# Editing a minibinder against a DUF4287 domain-containing protein

The starting design was a 77-residue minibinder that lay with two helices against its target, a DUF4287 domain-containing protein. All structures and binding effects described here were computed, and none was measured.

Target sequence, possibly one domain of the full protein: MEGYQTQGGYSMNPKDMEKAIIRNLVDKTGRSLEQWLVVLRDTDLSRKRELKDYLKTVHGVGHFQAQTIVKFYFLD

Starting binder: SDLDDPNMTLEERIRTLRDSVKEFIKSAREIIRLIEEYRAAGGGEEGERLREKIMRDVNLLGVQALMMIYQVERILQ

Helix 2 of the binder supplied most of the nonpolar contact. Its L60, V63, L66, M67 and Y70 covered a target surface that included Y10, M12, P14, M17, A20 and I21, while its K53, R56 and D57 formed salt bridges with target D27 or K28. On helix 1, binder D19, S20 and E23 met the target around G62, H63 and F64. Both helices touched target F64, and the binder's N-terminal loop also reached the target.

Each mutant was made from the best design so far, called the parent, and compared with it.

## 1. E73→T

Binder E73, late in helix 2, had no consistent contact with the target. Replacing it with threonine gave a poorer predicted binder, which could not be placed on the target with confidence. The contacts did not explain this, although threonine's β-branched side chain may have suited the helix less well. The parent was retained.

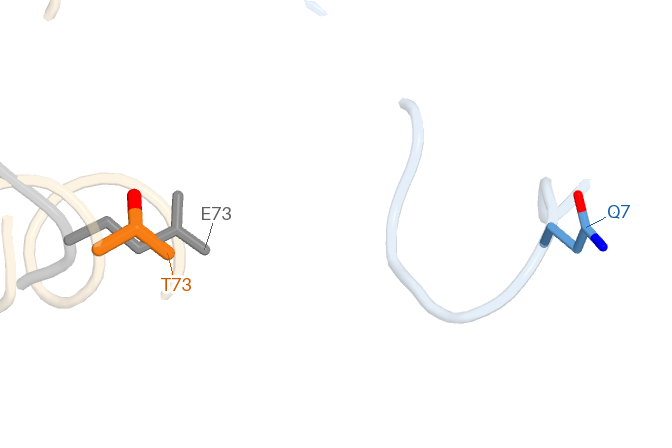
Binder E73→T near target Q7, with the old side chain in gray, the new one in orange and the target residue in blue. These views use one predicted model apiece and draw its polar contacts as dashes; the discussion ignores those that don't recur across predictions.

## 2. I69→M

This edit put flexible methionine in place of binder I69, a helix 2 residue without a regular target partner. Predicted binding was about the same, and the edit was not kept. Methionine did not engage the target either, so one nonpolar side chain apparently served as well as the other.

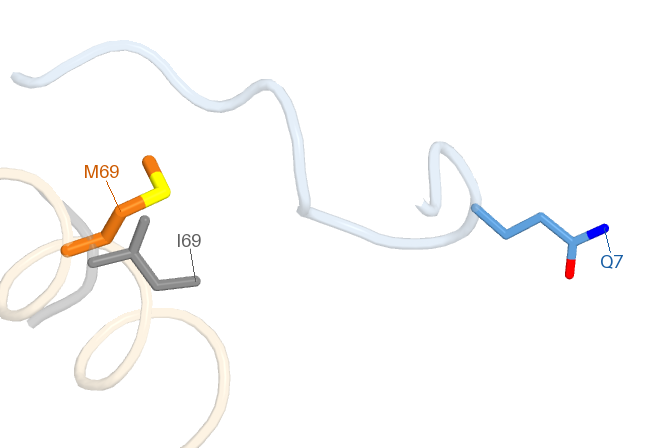
Binder I69→M, shown with target Q7.

## 3. E23→R

On helix 1, binder E23 rested against target G62, H63 and F64. Arginine, which reversed the charge and lengthened the side chain, was predicted to weaken binding. No reliable bound arrangement emerged, and E23 stayed. A long, positive group was plausibly a poor match for the start of a target helix, where exposed backbone NH groups favor hydrogen-bond acceptors.

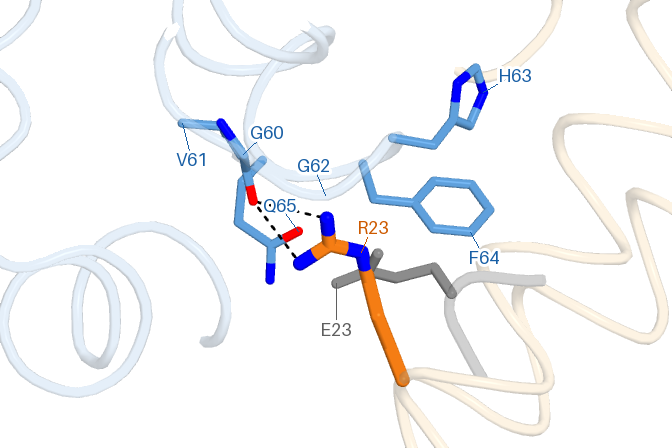
Binder E23→R beside the target stretch from G60 to Q65.

## 4. Q64→D

Binder Q64, on helix 2, lay against target F64 and was changed to aspartate. The mutant ranked far lower and was discarded. Its placement was too uncertain to assign contacts. A short, charged side chain would probably be costly to strip of water beside an aromatic ring, and aspartate also tends to destabilize the middle of a helix.

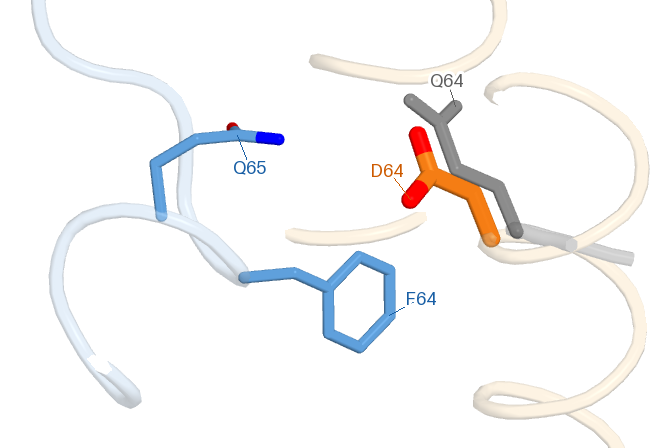
Binder Q64→D next to target F64 and Q65.

## 5. D19→A

Alanine replaced binder D19, which formed a salt bridge from helix 1 to target K56 and touched target H63. Predicted binding hardly moved, and the parent stood. A19 kept the histidine contact but lost the bridge. That ion pair may have contributed little, or alanine's preference for helices may have offset its loss.

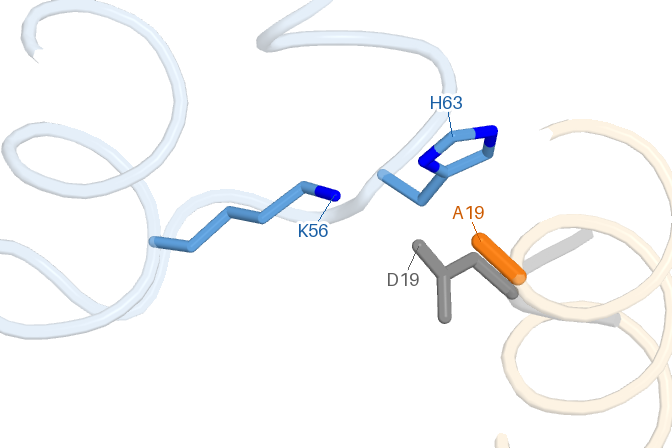
Binder D19→A with target K56 and H63.

## 6. T16→M

Binder T16, on helix 1, only grazed target H63 and Q67. With the longer methionine there, the mutant ranked level with the parent and was not adopted. M16 brushed the same residues just as lightly, suggesting that extra nonpolar length found little to grip between these polar neighbors.

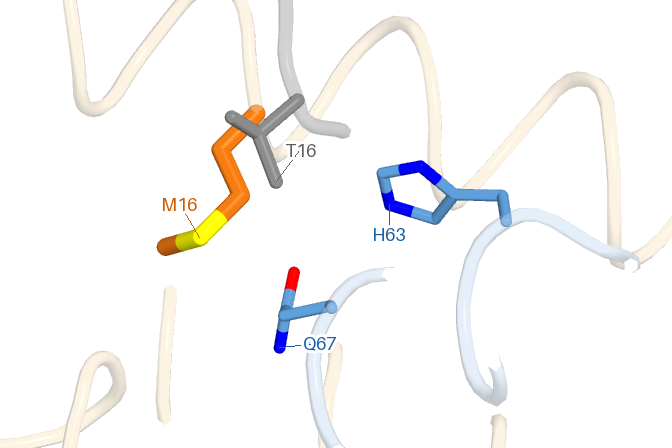
Binder T16→M near target H63 and Q67.

## 7. Q64→K

Binder Q64, the helix 2 neighbor of target F64, was next changed to lysine. Predicted binding was weaker, though the drop was smaller than with aspartate, and glutamine remained. The complex again could not be modelled confidently. With both signs of charge disfavored, the likely problem was holding a charged group against the phenyl ring.

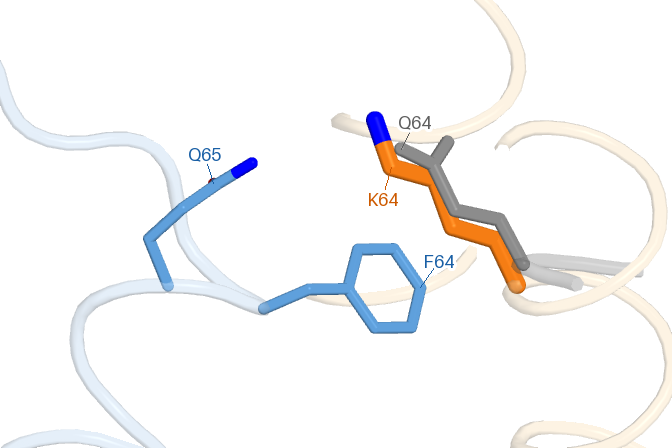
Binder Q64→K alongside target F64 and Q65.

## 8. Q71→S

This edit shortened binder Q71, a helix 2 residue in marginal contact with target Q67, to serine. The ranking was essentially unchanged, so the parent was kept. S71 had no persistent partner, while binder E73 gained a hydrogen bond and close contact with target Y4. These shifts seemed to bring no net benefit.

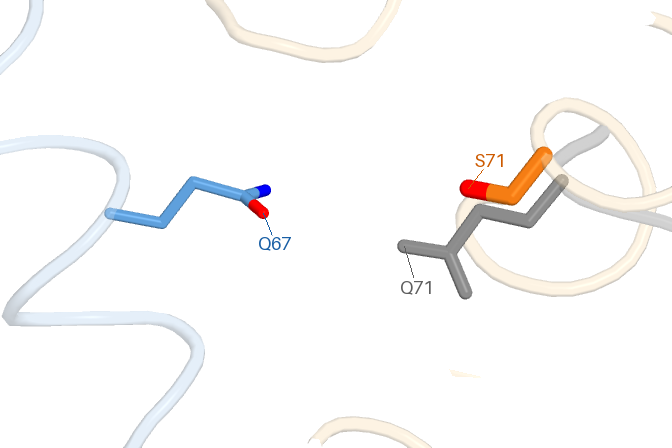
Binder Q71→S, shown with target Q67.

## 9. S27→N

Binder S27, on helix 1, made no sustained contact with the target and was replaced by asparagine. The mutant was predicted to bind more tightly and became the parent. N27 just reached target F64. The larger side chain may have helped cover the edge of that ring, but so faint a contact did not fully explain the gain.

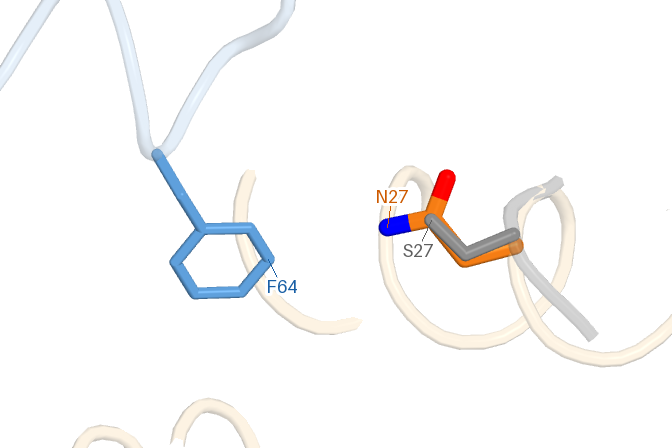
Binder S27→N near target F64.

## 10. D2→M

In the N-terminal loop, binder D2 formed a salt bridge with target K52 and lay against target Q67, to which it also hydrogen-bonded. Methionine left predicted binding much as it was and was not carried forward. M2 gave up those interactions and settled against target K15. The loop appeared able to trade one set of contacts for another at little cost.

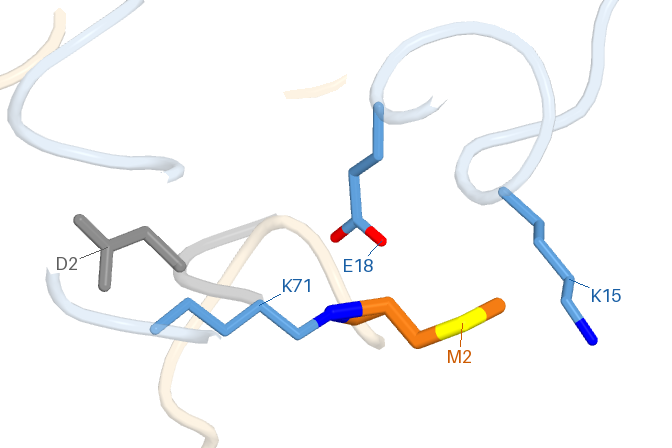
Binder D2→M with target K15, E18 and K71, the old binder overlaid on the new pose.

## 11. E23→Q

Binder E23, still against target G62, H63 and F64, was changed to glutamine, which has nearly the same shape but no charge. The mutant ranked about equal to the parent, which was retained. Q23 kept contact with target H63 and F64 but not G62. Negative charge thus seemed dispensable at this length, pointing to bulk or positive charge as arginine's problem.

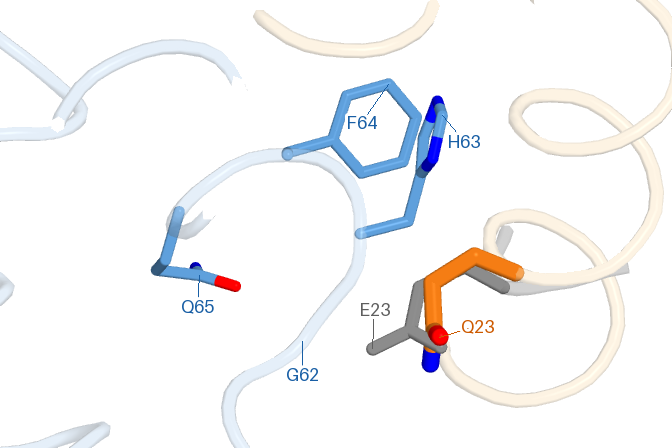
Binder E23→Q beside target G62, H63, F64 and Q65.

## 12. M67→L

From helix 2, binder M67 nestled among target M17, I21 and F64. Substituting leucine produced a poorer predicted binder, so methionine stayed. L67 still met target M17 and F64 but no longer reached I21. Nonpolar character alone was apparently insufficient, and the site probably suited methionine's longer, unbranched chain.

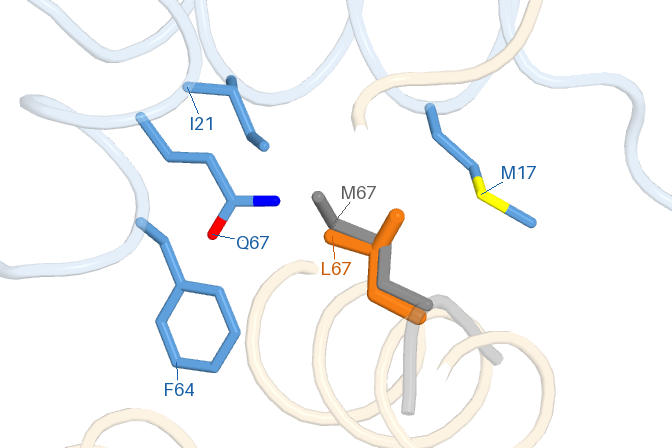
Binder M67→L among target M17, I21, F64 and Q67.

## 13. D57→S

Binder D57, on helix 2, formed a salt bridge with target K28 while sitting near the like-charged target D27. Serine was predicted to weaken binding greatly and was dropped. The mutant had no dependable docked position. Losing the bridge probably outweighed any relief from repulsion, especially as D57 may also have offset the positive charge of binder K53 near target K28.

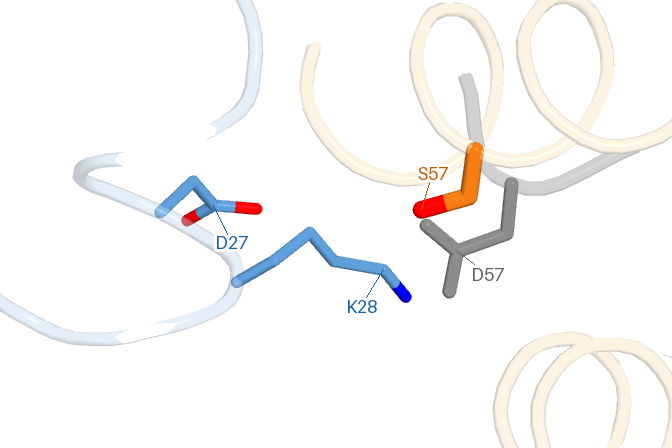
Binder D57→S opposite target D27 and K28.

## 14. T16→N

Asparagine was placed at binder T16, the helix 1 residue that skimmed target H63 and Q67. Predicted binding was far stronger, and this mutant, which also carried N27, became the parent. N16 hydrogen-bonded to target H63, and binder M68 came into contact with target F64. Since methionine had made no difference here, the gain more likely came from a well-placed amide than from simply removing threonine. The new M68 contact may have helped too.

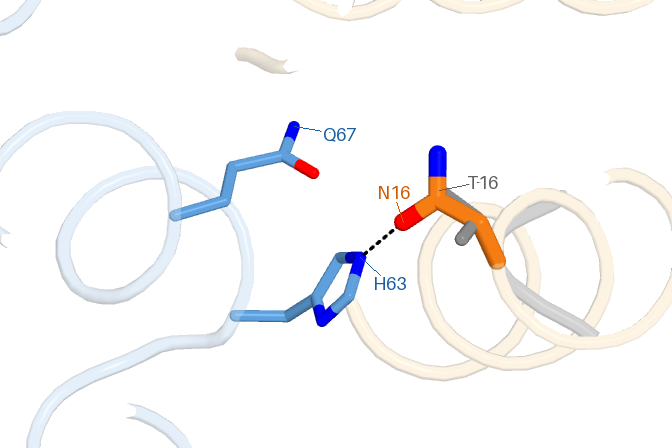
Binder T16→N with target H63 and Q67.

## 15. L3→E

Binder L3, in the N-terminal loop, leaned on target P14 and was changed to glutamate. There was no appreciable change in predicted binding, and leucine was kept. E3 left the proline and made only glancing contact with target K71. As at binder position 2, the loop seemed to accommodate very different chemistry.

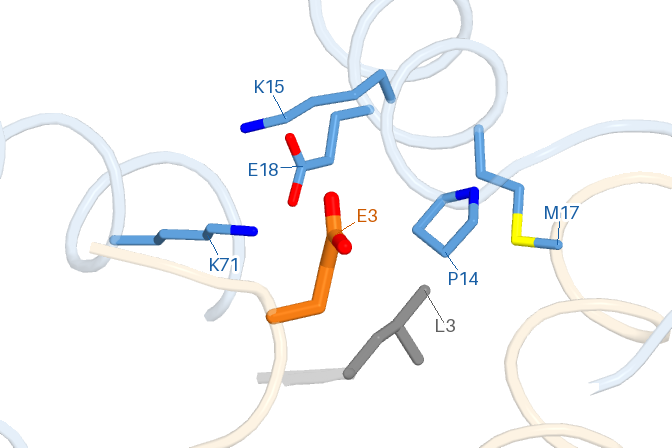
Binder L3→E near target P14, K15, M17, E18 and K71.

## 16. Q64→M

Methionine replaced binder Q64 where helix 2 met target F64. The mutant ranked alongside the parent and was not adopted. M64 preserved the ring contact. Elsewhere, binder N27 gained a hydrogen bond to target K28, binder D2 lost a salt bridge it had made in this parent with target K48, and binder R15 no longer lay near the like-charged target R49. The tolerance of methionine supported the inference that position 64 needed an uncharged side chain, with no clear reward for a more nonpolar one.

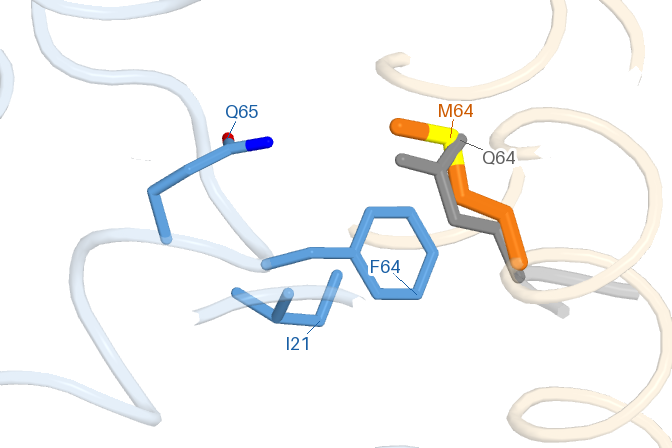
Binder Q64→M next to target I21, F64 and Q65.

## 17. E23→D

Binder E23, lying across target G62, H63 and F64, was shortened by one methylene to aspartate. This gave a better predicted binder, and the edit was kept. D23 held those contacts and added hydrogen bonds to the backbone of target H63 and F64. Meanwhile, binder S20 lost its hydrogen bond to target H63, and binder L66 lost contact with target M17. The shorter chain probably set its carboxylate against the NH groups at the start of the target helix, a capping geometry that the longer glutamate, glutamine and arginine did not appear to provide.

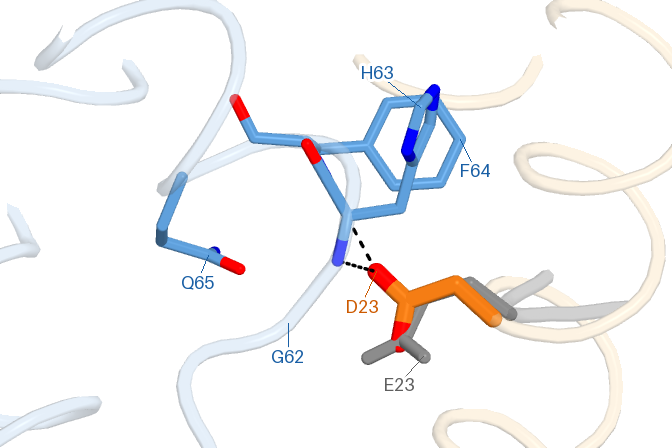
Binder E23→D against target G62, H63, F64 and Q65.

## The best design

The best design combined S27→N, T16→N and E23→D, all on helix 1, and was a far better predicted binder than the starting design. Its interface was modelled with confidence. Binder N16 hydrogen-bonded to target H63 and Q67, D23 engaged the target backbone, and helix 2 kept its original sequence.

Final binder: SDLDDPNMTLEERIRNLRDSVKDFIKNAREIIRLIEEYRAAGGGEEGERLREKIMRDVNLLGVQALMMIYQVERILQ

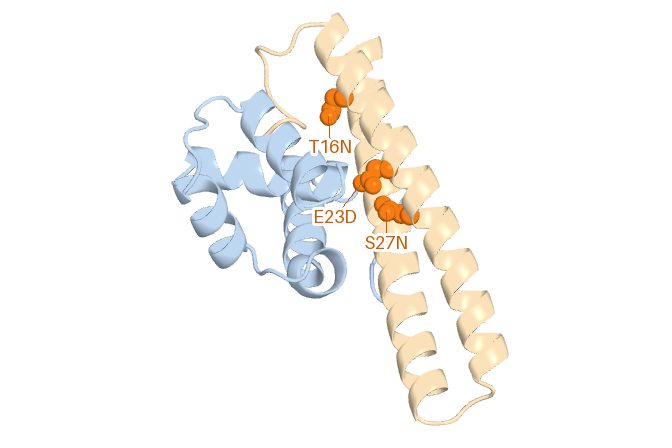
The whole final complex, with the target in pale blue, the binder in pale orange and the changed side chains N16, D23 and N27 as orange spheres.

## What this target wants from a binder

The predictions favored a nonpolar helical face over target Y10, M12, P14, M17, A20, I21 and F64, supplied here by binder L60, V63, L66, M67, M68 and Y70. Of these, only position 67 was varied, and methionine was preferred to leucine, probably for its reach. Binder position 64, against target F64, did best with uncharged glutamine or methionine. At the charged edge of this face, the predictions strongly favored aspartate over serine at binder position 57, opposite target K28, while the unedited binder K53 and R56 paired with target D27.

Around target H63, they favored short side chains positioned to form hydrogen bonds: asparagine at binder position 16 for the target's side chains, and aspartate at 23 for its backbone. Asparagine was also preferred at binder position 27, for less clear reasons.

The edits tried at binder positions 2, 3, 19, 69 and 71 made little difference, even where they removed a salt bridge. The changes to avoid in the binder, according to the predictions, were a charge of either sign at 64, loss of the acid at 57, arginine at 23, leucine at 67 and threonine at 73.